Target, lysozyme 2 from Crassostrea virginica: SISDQCLRCICEVESGCRAIGCHWDVYSNSCGYFQIKQGYWTDCGSPGHSMESCADNYNCASGCVRSYMDHYIKYNGCADTCESYARMHNGGPNGCKSSHHHATDNYWRLVQAKGCS

Starting design, a 93-residue minibinder: KRPNYADMSEAEKQKIVEALVQDKEFRALVEEVDENPELDLDDIEELLREAAEESDDPNIAARYENLAEHIAQLAKDGKSPEDAADALVEALY

This is the structural model for those sequences.
């Protein structure tokens, strides 16, 4: 499962680890600590009263991220590492696969720069 | 006449997104594109335009057409099917 250290690094990359509310991001709103989108929130079980309120509550948002990661790591074949989880956060359920590294390499480097490995 | 998705407000677009991400057909389409490297840009565009024609909701159909237009633009820009897959995944996640 994703570690607390890895969650902190992703949180720092996404928002400076703050409840920053929602912002339109090309295709849809991205919200809160982890900049969660609607499909992501649906996949983690739609916790809380709304995507917007859950995303701005660290406990709800980090629980959503954990649920999303636990769900997909079972099936995508990726190693249980912060690198895999960072790439999945940025590039979707398959973002950690070698076929998808082209889209997620820059993101992983940003997460590493926050002190994760 | 079908509404033009690109002209909608962000709030209107977000409501459409909320409905679309719940749609099992949209989810299956994104997964198929993301996991199937044999699909080229013309294939992906056609899948999206067929989904638009099959949709009973004109707002959802407009979203599918907007996505198809983005794929067509990627083709004009010389981009890869992987770029299209990345865009569809980003629309969902």
């Amino acid at each position: 499962s994703i570690s607390d250290q890895c969650l902190r690094c992703i949180c720092e990359v996404e928002s400076g680890c703050r409840a920053i509310g929602c912002h339109w991001d090309v295709y849809s709103n991205s919200c809160g600590y982890f900049q969660i989108k609607q499909g992501y929130w649906t996949d983690c079980g739609s916790p809380g009263h709304s995507m917007e309120s859950c995303a701005d509550n660290y406990n709800c948002a980090s629980g959503c991220v954990r649920s999303y990661m636990d769900h997909y790591i079972k099936y995508n074949g990726c190693a249980d590492t912060c690198e895999s989880y960072a790439r999945m956060h940025n590039g979707g359920p398959n973002g950690c696969k070698s076929s998808h590294h082209h889209a997620t390499d820059n993101y992983w480097r940003l997460v590493q720069a926050k002190g994760c490995s | 006449k079908r509404p033009n998705y690109a002209d909608m407000s962000e709030a209107e677009k977000q409501k459409i997104v909320e409905a679309l991400v719940q749609d099992k057909e949209f989810r299956a389409l994104v997964e198929e594109v993301d996991e199937n490297p044999e699909l080229d840009l013309d294939d992906i565009e056609e899948l999206l335009r067929e989904a638009a024609e099959e949709s009973d909701d004109p707002n959802i159909a407009a979203r599918y057409e907007n996505l198809a237009e983005h794929i067509a633009q990627l083709a004009k820009d010389g981009k890869s099917p992987e770029d299209a897959a990345d865009a569809l995944v980003e629309a969902l996640y």

The site ran from the target's W24, Y27, S28 and N29, across K37 and the helical stretch from Q38 to D43, to the loop and helix residues between G92 and H102. The binder laid helix 1 along target W24, N29 and Q38, set helices 4 and 5 against target Y27, and reached the target's histidines from helices 2 and 5. Its terminal Y93 sat among target G39, Y40, Y68, G92 and P93, hydrogen bonding to D43 and Y72. All structures and binding outcomes here were computed, and none was measured.

The first candidate, Q22E in helix 1, was predicted to be harmless but no improvement. Glutamine and glutamate both only grazed target T42, so the added charge had little to act on. A hydrogen bond from binder Q14 to target Q38 disappeared at no evident cost, and the starting design remained the incumbent.

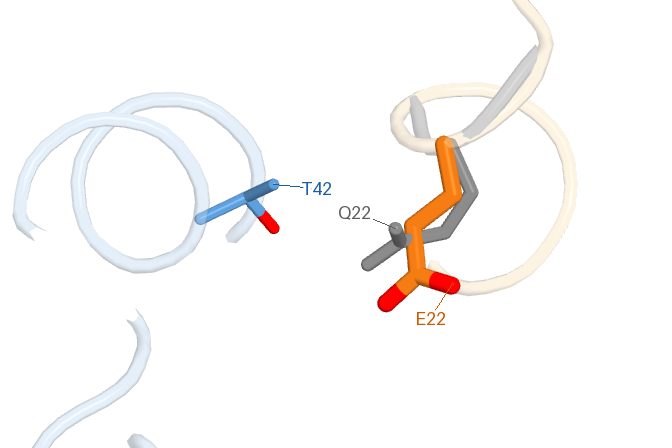
Binder Q22E beside target T42, with the old side chain in gray, the new one in orange and the target in blue. Only one of the repeated predictions is pictured each time, with dashes for its possible hydrogen bonds; only those that persist from model to model count as bonds in the text.

Combining Q22E with A87V and E90G, both in helix 5, was computed to be slightly favorable. Binder E22 now hydrogen bonded to target T42, and V87 rested against target Y27, which alanine had hardly reached, although binder A91 lost its contact with that ring. Glycine at binder position 90 gave up the glutamate's salt bridge to target K37 and its packing on Y27, but kept the backbone hydrogen bond to K37 and removed a negative charge near target D25. Relief of that repulsion may have contributed, though the credit could not be divided. All three substitutions were carried forward.

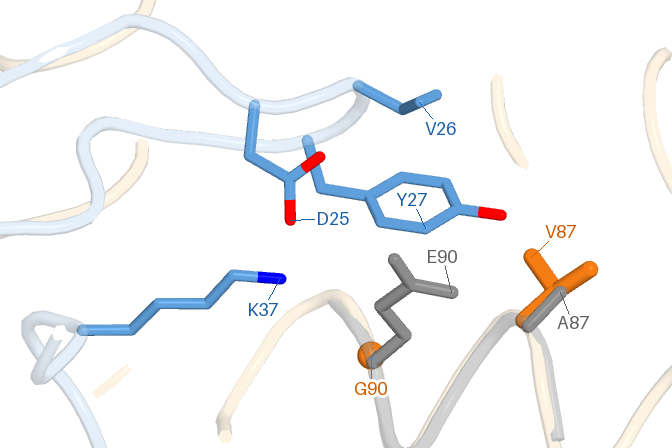
Binder E90G and A87V with target D25, V26, Y27 and K37.

D86F, also in helix 5, slightly outperformed the incumbent in silico and was kept. The aspartate had only skimmed target H102 and A103, whereas the phenylalanine lay against N90, G91 and A103. A ring can cover backbone and a methyl group without the cost of burying a charge, which probably suited this patch. Binder E82 also gained packing on target H100 and hydrogen bonds to the backbone of H102 and A103, while binder Q14, E22 and R27 lost hydrogen bonds to target Q38, T42 and G39, respectively.

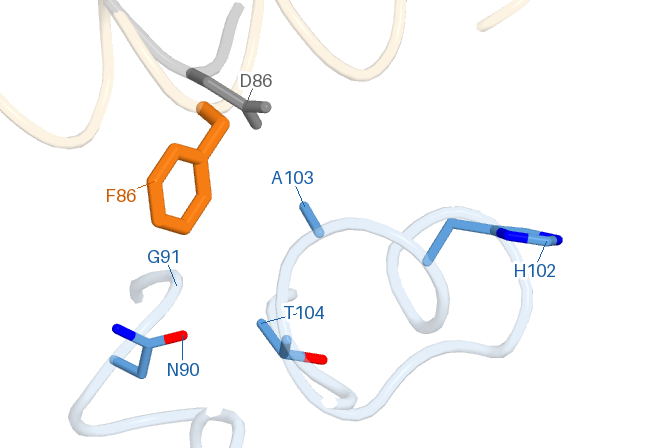
Binder D86F among target N90, G91, H102, A103 and T104.

In helix 1, E10W was predicted to be harmful and was dropped. The tryptophan lay against target W24, as the glutamate had. Further along, binder Q14 left target N29 and binder V17 left target S28, both engaging Q38 instead. The bulky indole may have disturbed the seating of the helix, and a new hydrogen bond from binder R63 to the backbone of target Y27 did not compensate.

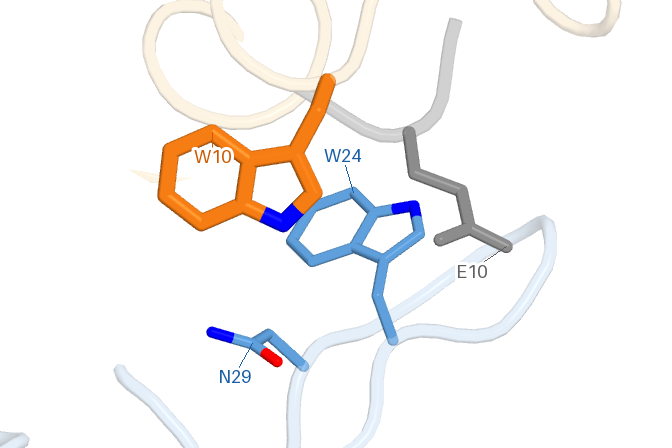
Binder E10W with target W24 and N29.

G90M underperformed in silico, so glycine stayed. The methionine reached target Y27, but the backbone hydrogen bond to target K37 was lost, along with binder H70's packing on Y27 and binder E82's bond to the target H102 backbone. New hydrogen bonds from binder E35 and R63 were not enough. Glycine plausibly let the main chain approach the target in a way that a long hydrophobic side chain did not.

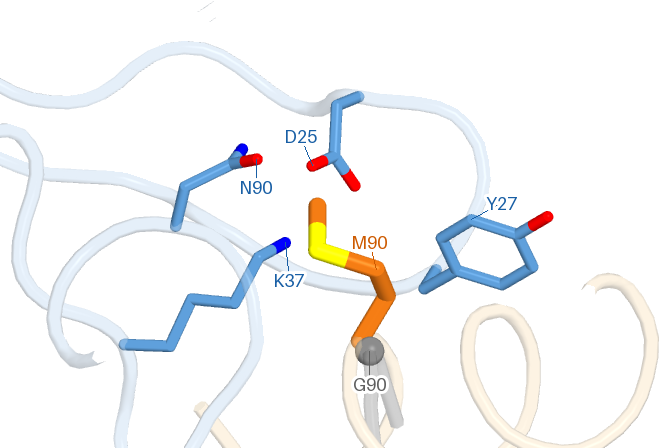
Binder G90M near target D25, Y27, K37 and N90.

The helix 4 substitution R63F was predicted to be helpful and gave a new incumbent. The arginine had scarcely met target Y27, but the phenylalanine packed against it. Binder Y5 and L67 closed onto the same ring, and binder H70 gained a hydrogen bond to it. The likely benefit was this whole enclosure, since a tyrosine is well served by nonpolar surfaces around its ring with a polar partner nearby.

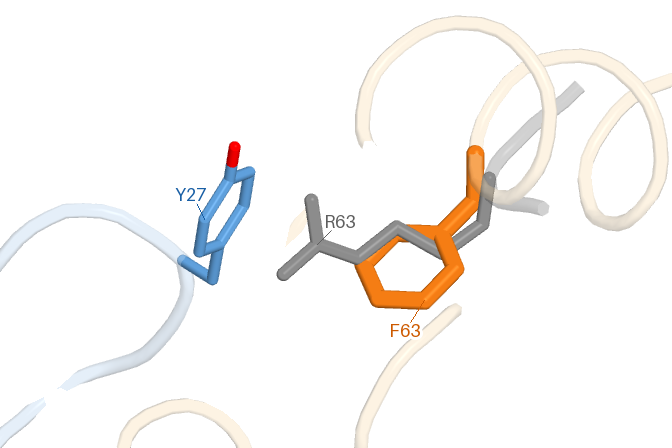
Binder R63F beside target Y27.

E82T, in helix 5, was computed to be neutral and was not adopted. The glutamate had packed on target H100, H102 and A103 and bonded to the backbone of the latter two. Threonine instead engaged target S99 and hydrogen bonded to H102, as did binder S80. One polar network apparently stood in for another.

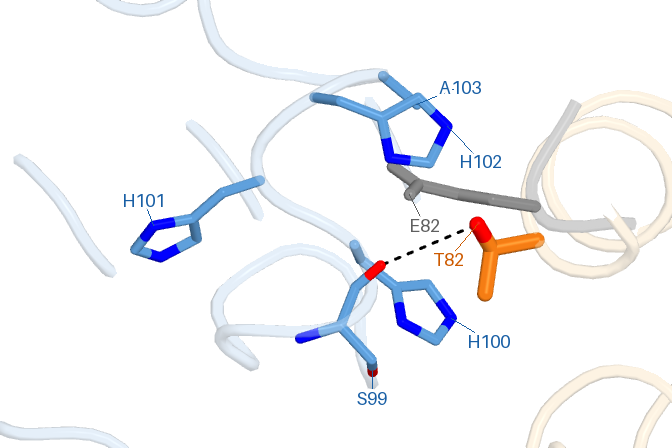
Binder E82T along target S99 to A103.

With A91I, the candidate merely matched the incumbent in silico, and alanine was retained. Isoleucine preserved this helix 5 position's backbone hydrogen bond to target S28 and added contact with Y27. However, binder F63 came off that tyrosine and binder E82 lost part of its hold on the target histidines, so gains and losses may have cancelled.

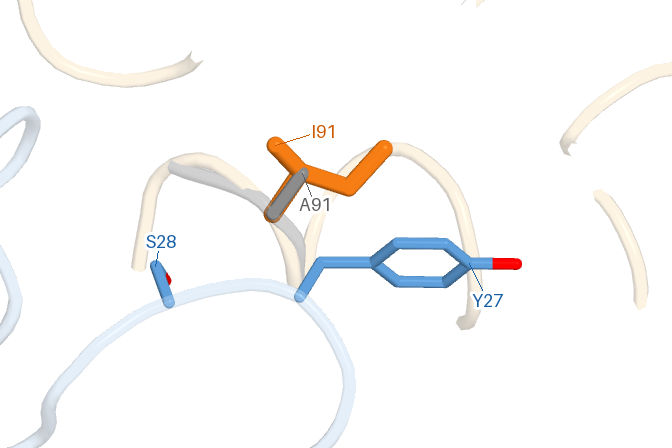
Binder A91I with target Y27 and S28.

E82Q was predicted to be harmless, without displacing the incumbent. Glutamine hydrogen bonded to target H100 and rested on H102, giving up the glutamate's bonds to the target backbone. Together with the threonine result, this suggested that neither the charge nor those particular bonds were essential.

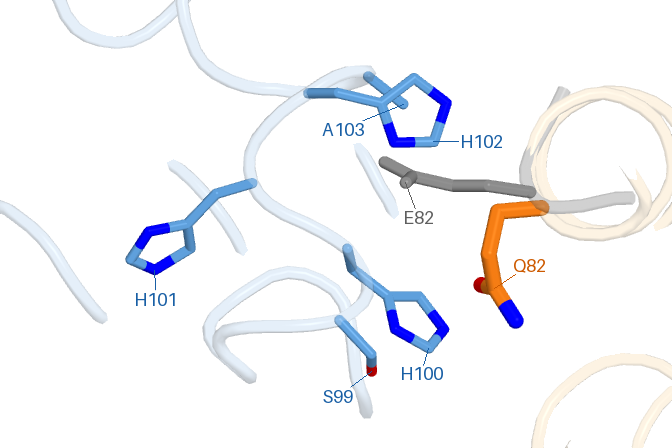
Binder E82Q along target S99 to A103.

Shortening a helix 1 side chain with Q14S was computed to be unfavorable. Glutamine had lain against target N29 and hydrogen bonded to its backbone, whereas serine only brushed W24 and N29, presumably being too short to span the gap. Binder Y5 also left target Y27, and binder E18 left target Q38. The glutamine stayed.

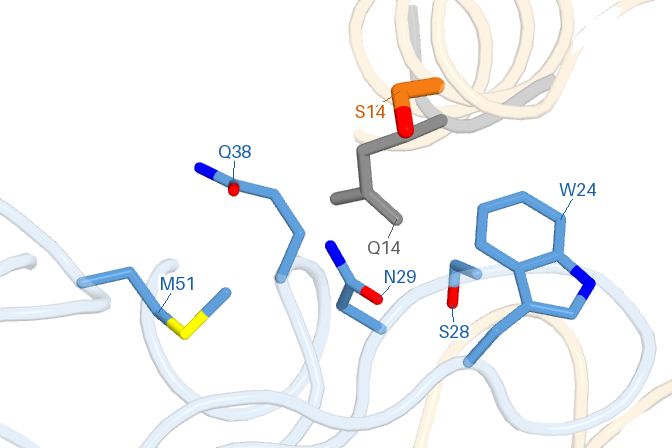
Binder Q14S with target W24, S28, N29, Q38 and M51.

The F63V candidate underperformed in silico and was set aside. Valine hardly reached target Y27, which suggested that hydrophobicity was insufficient without the phenylalanine's reach. Helix 1 changed partners as well, with binder Q14 and V17 leaving target N29 and S28 for W24. Those same contacts with N29 and S28 had been lost with E10W.

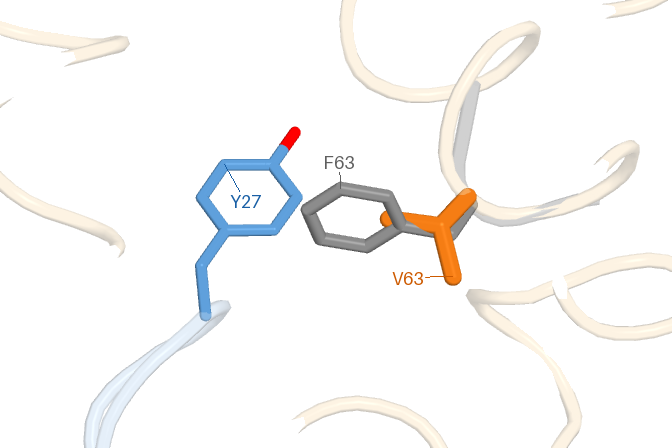
Binder F63V beside target Y27.

Together, D34L, L67K and Y93Q were predicted to be severely harmful and were rejected. The binder could not be placed reliably, so only the old contacts could be interpreted. In helix 2, D34 had hydrogen bonded to target N94 and H100, which a leucine side chain cannot do. In helix 4, lysine put a charge where L67 had covered target Y27. Glutamine removed the terminal aromatic ring that had nestled among target Y40, Y68 and P93, along with the hydroxyl suited to bonding with D43 and Y72. Any of these could have mattered, and none was tested alone.

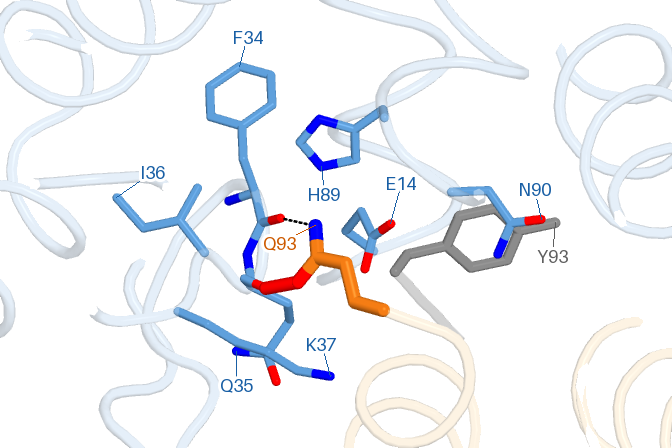
Binder Y93Q, with the old binder laid onto the new pose, near target E14, F34 to K37, H89 and N90.

E10L made no appreciable difference in silico, and the glutamate remained. Leucine packed on target W24 just as its predecessor had, while binder A91's backbone bond to target S28 and binder L92's packing on target G39 lapsed. Extra hydrophobicity seemed to buy nothing here, and the earlier trouble with tryptophan looked more like a matter of size.

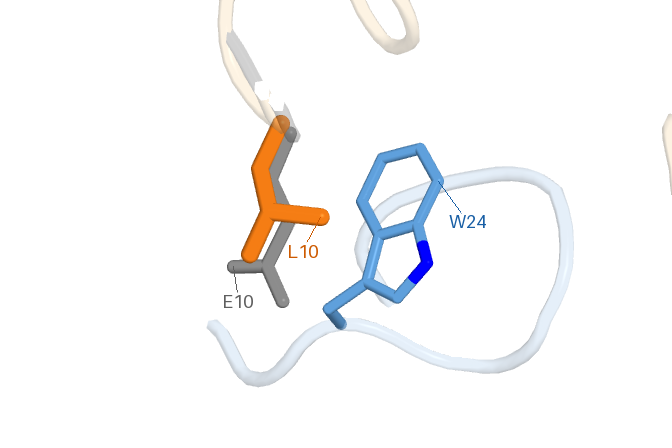
Binder E10L beside target W24.

A candidate carrying E18N, V21T and G90I was computed to be slightly unfavorable and was not kept. In helix 1, N18 still touched target Q38 while removing a like charge near target E52, and T21 preserved the valine's contacts with Q38 and G39. Binder I90 met target V26 but lost the backbone bond to K37. Binder Y5 and H70 also stopped packing on target Y27, as did binder Q14 on target N29. The resemblance to G90M made isoleucine a reasonable suspect, though its effect was not isolated.

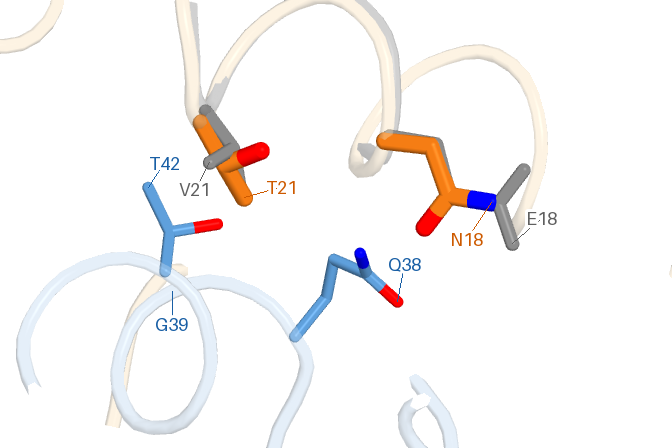
Binder V21T and E18N with target Q38, G39 and T42.

E10W, D34Q and E82S jointly underperformed the incumbent in silico and were discarded. Binder W10 again rested on target W24. Binder Q34 kept hydrogen bonds with target N94 and H100 and added one to the G91 backbone, while binder S82 exchanged the glutamate's contacts for bonds to target S99 and H100. Binder E35 even gained a salt bridge to target K97. These contacts did not explain the decline, although E10W had already been unfavorable alone.

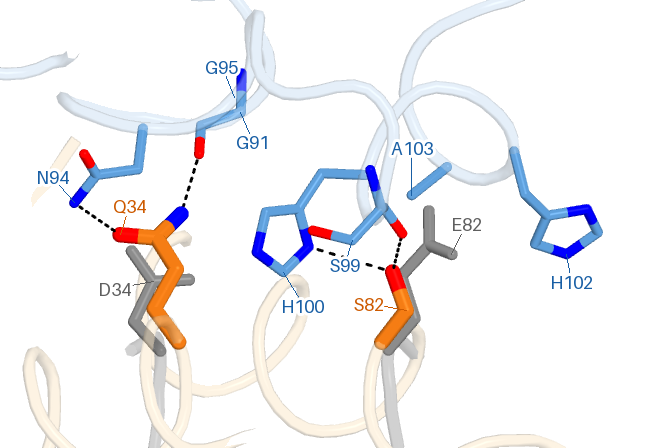
Binder E82S and D34Q with target G91, N94, S99, H100, H102 and A103.

The combination of D34S, V87A and L92V was predicted to be harmful, leaving the incumbent in place. Serine fell short of the aspartate's hydrogen bonds to target N94 and H100. Binder position 87 was by now only marginally in touch with target Y27, whether as valine or alanine. At the end of helix 5, V92 kept the main-chain bonds to target G39 and Y40 but lost the leucine's packing on G39. Binder Y5 and Y93 also lost contact with target Y27 and G92, respectively. The shortened side chains at 34 and 92 were both plausible causes.

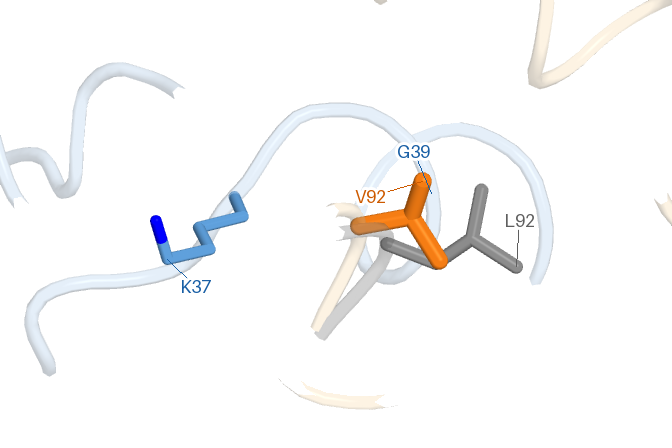
Binder L92V with target K37 and G39.

A91W was computed to be unfavorable and was not taken forward. The tryptophan reached target Y27, but the backbone bond to S28 disappeared, and binder Y5, F63 and L67 all came away from the tyrosine. Isoleucine here had been tolerated while displacing only F63 from that ring; the larger indole appeared to crowd out much of the enclosure.

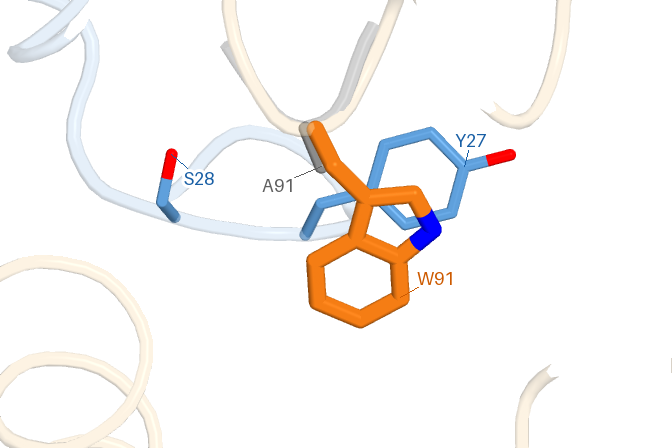
Binder A91W with target Y27 and S28.

F86H was predicted to be harmless but offered no gain, so phenylalanine stayed. Histidine kept the packing on target N90 and A103 and lost that on G91. A flat ring seemed adequate for this patch even when smaller and more polar.

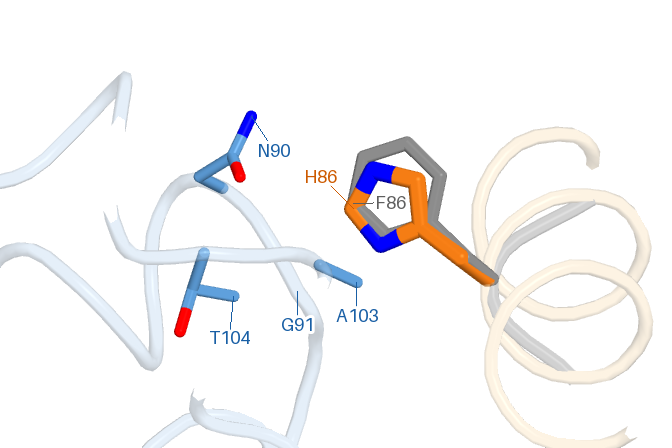
Binder F86H among target N90, G91, A103 and T104.

The best design overall was the incumbent established by R63F, carrying Q22E, R63F, D86F, A87V and E90G. It far outperformed the starting design in silico, and its interface was predicted with confidence.

Its sequence: KRPNYADMSEAEKQKIVEALVEDKEFRALVEEVDENPELDLDDIEELLREAAEESDDPNIAAFYENLAEHIAQLAKDGKSPEDAAFVLVGALY

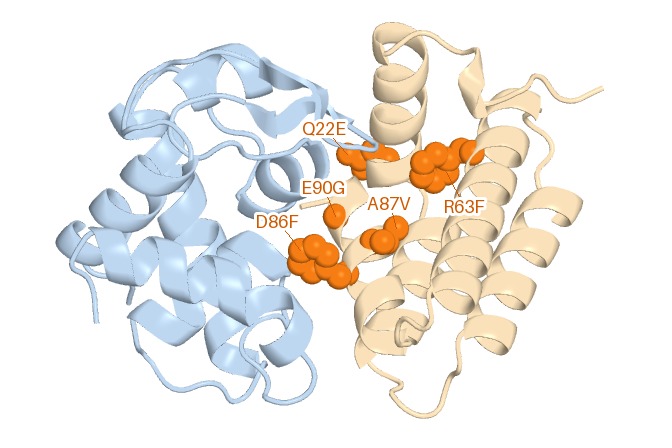
The whole final complex, with the target in pale blue, the binder in pale orange and the side chains that differ from the start as orange spheres.

The predictions favored a binder that enclosed target Y27, with phenylalanine at position 63 supported by Y5, L67 and a hydrogen-bonding H70. They also favored a ring at binder position 86, either phenylalanine or histidine, against target N90 and A103. At the end of helix 5, binder G90, A91 and L92 offered their main chain to target K37, S28, G39 and Y40, while helix 1 was best served by a residue at 14 with glutamine's reach to the target N29 backbone. Binder D34, bonded to target N94 and H100, and binder Y93, in its tyrosine-lined pocket, looked worth preserving, although both were only ever changed alongside other residues.

Binder position 82 accepted threonine or glutamine, and position 10 accepted leucine. The changes to avoid, by these predictions, were tryptophan at 10 or 91, a large hydrophobic side chain at 90, and short side chains at 14 or 63. Added bulk was computed to be favorable where it reached poorly covered target surface while leaving neighboring packing and backbone bonds largely in place.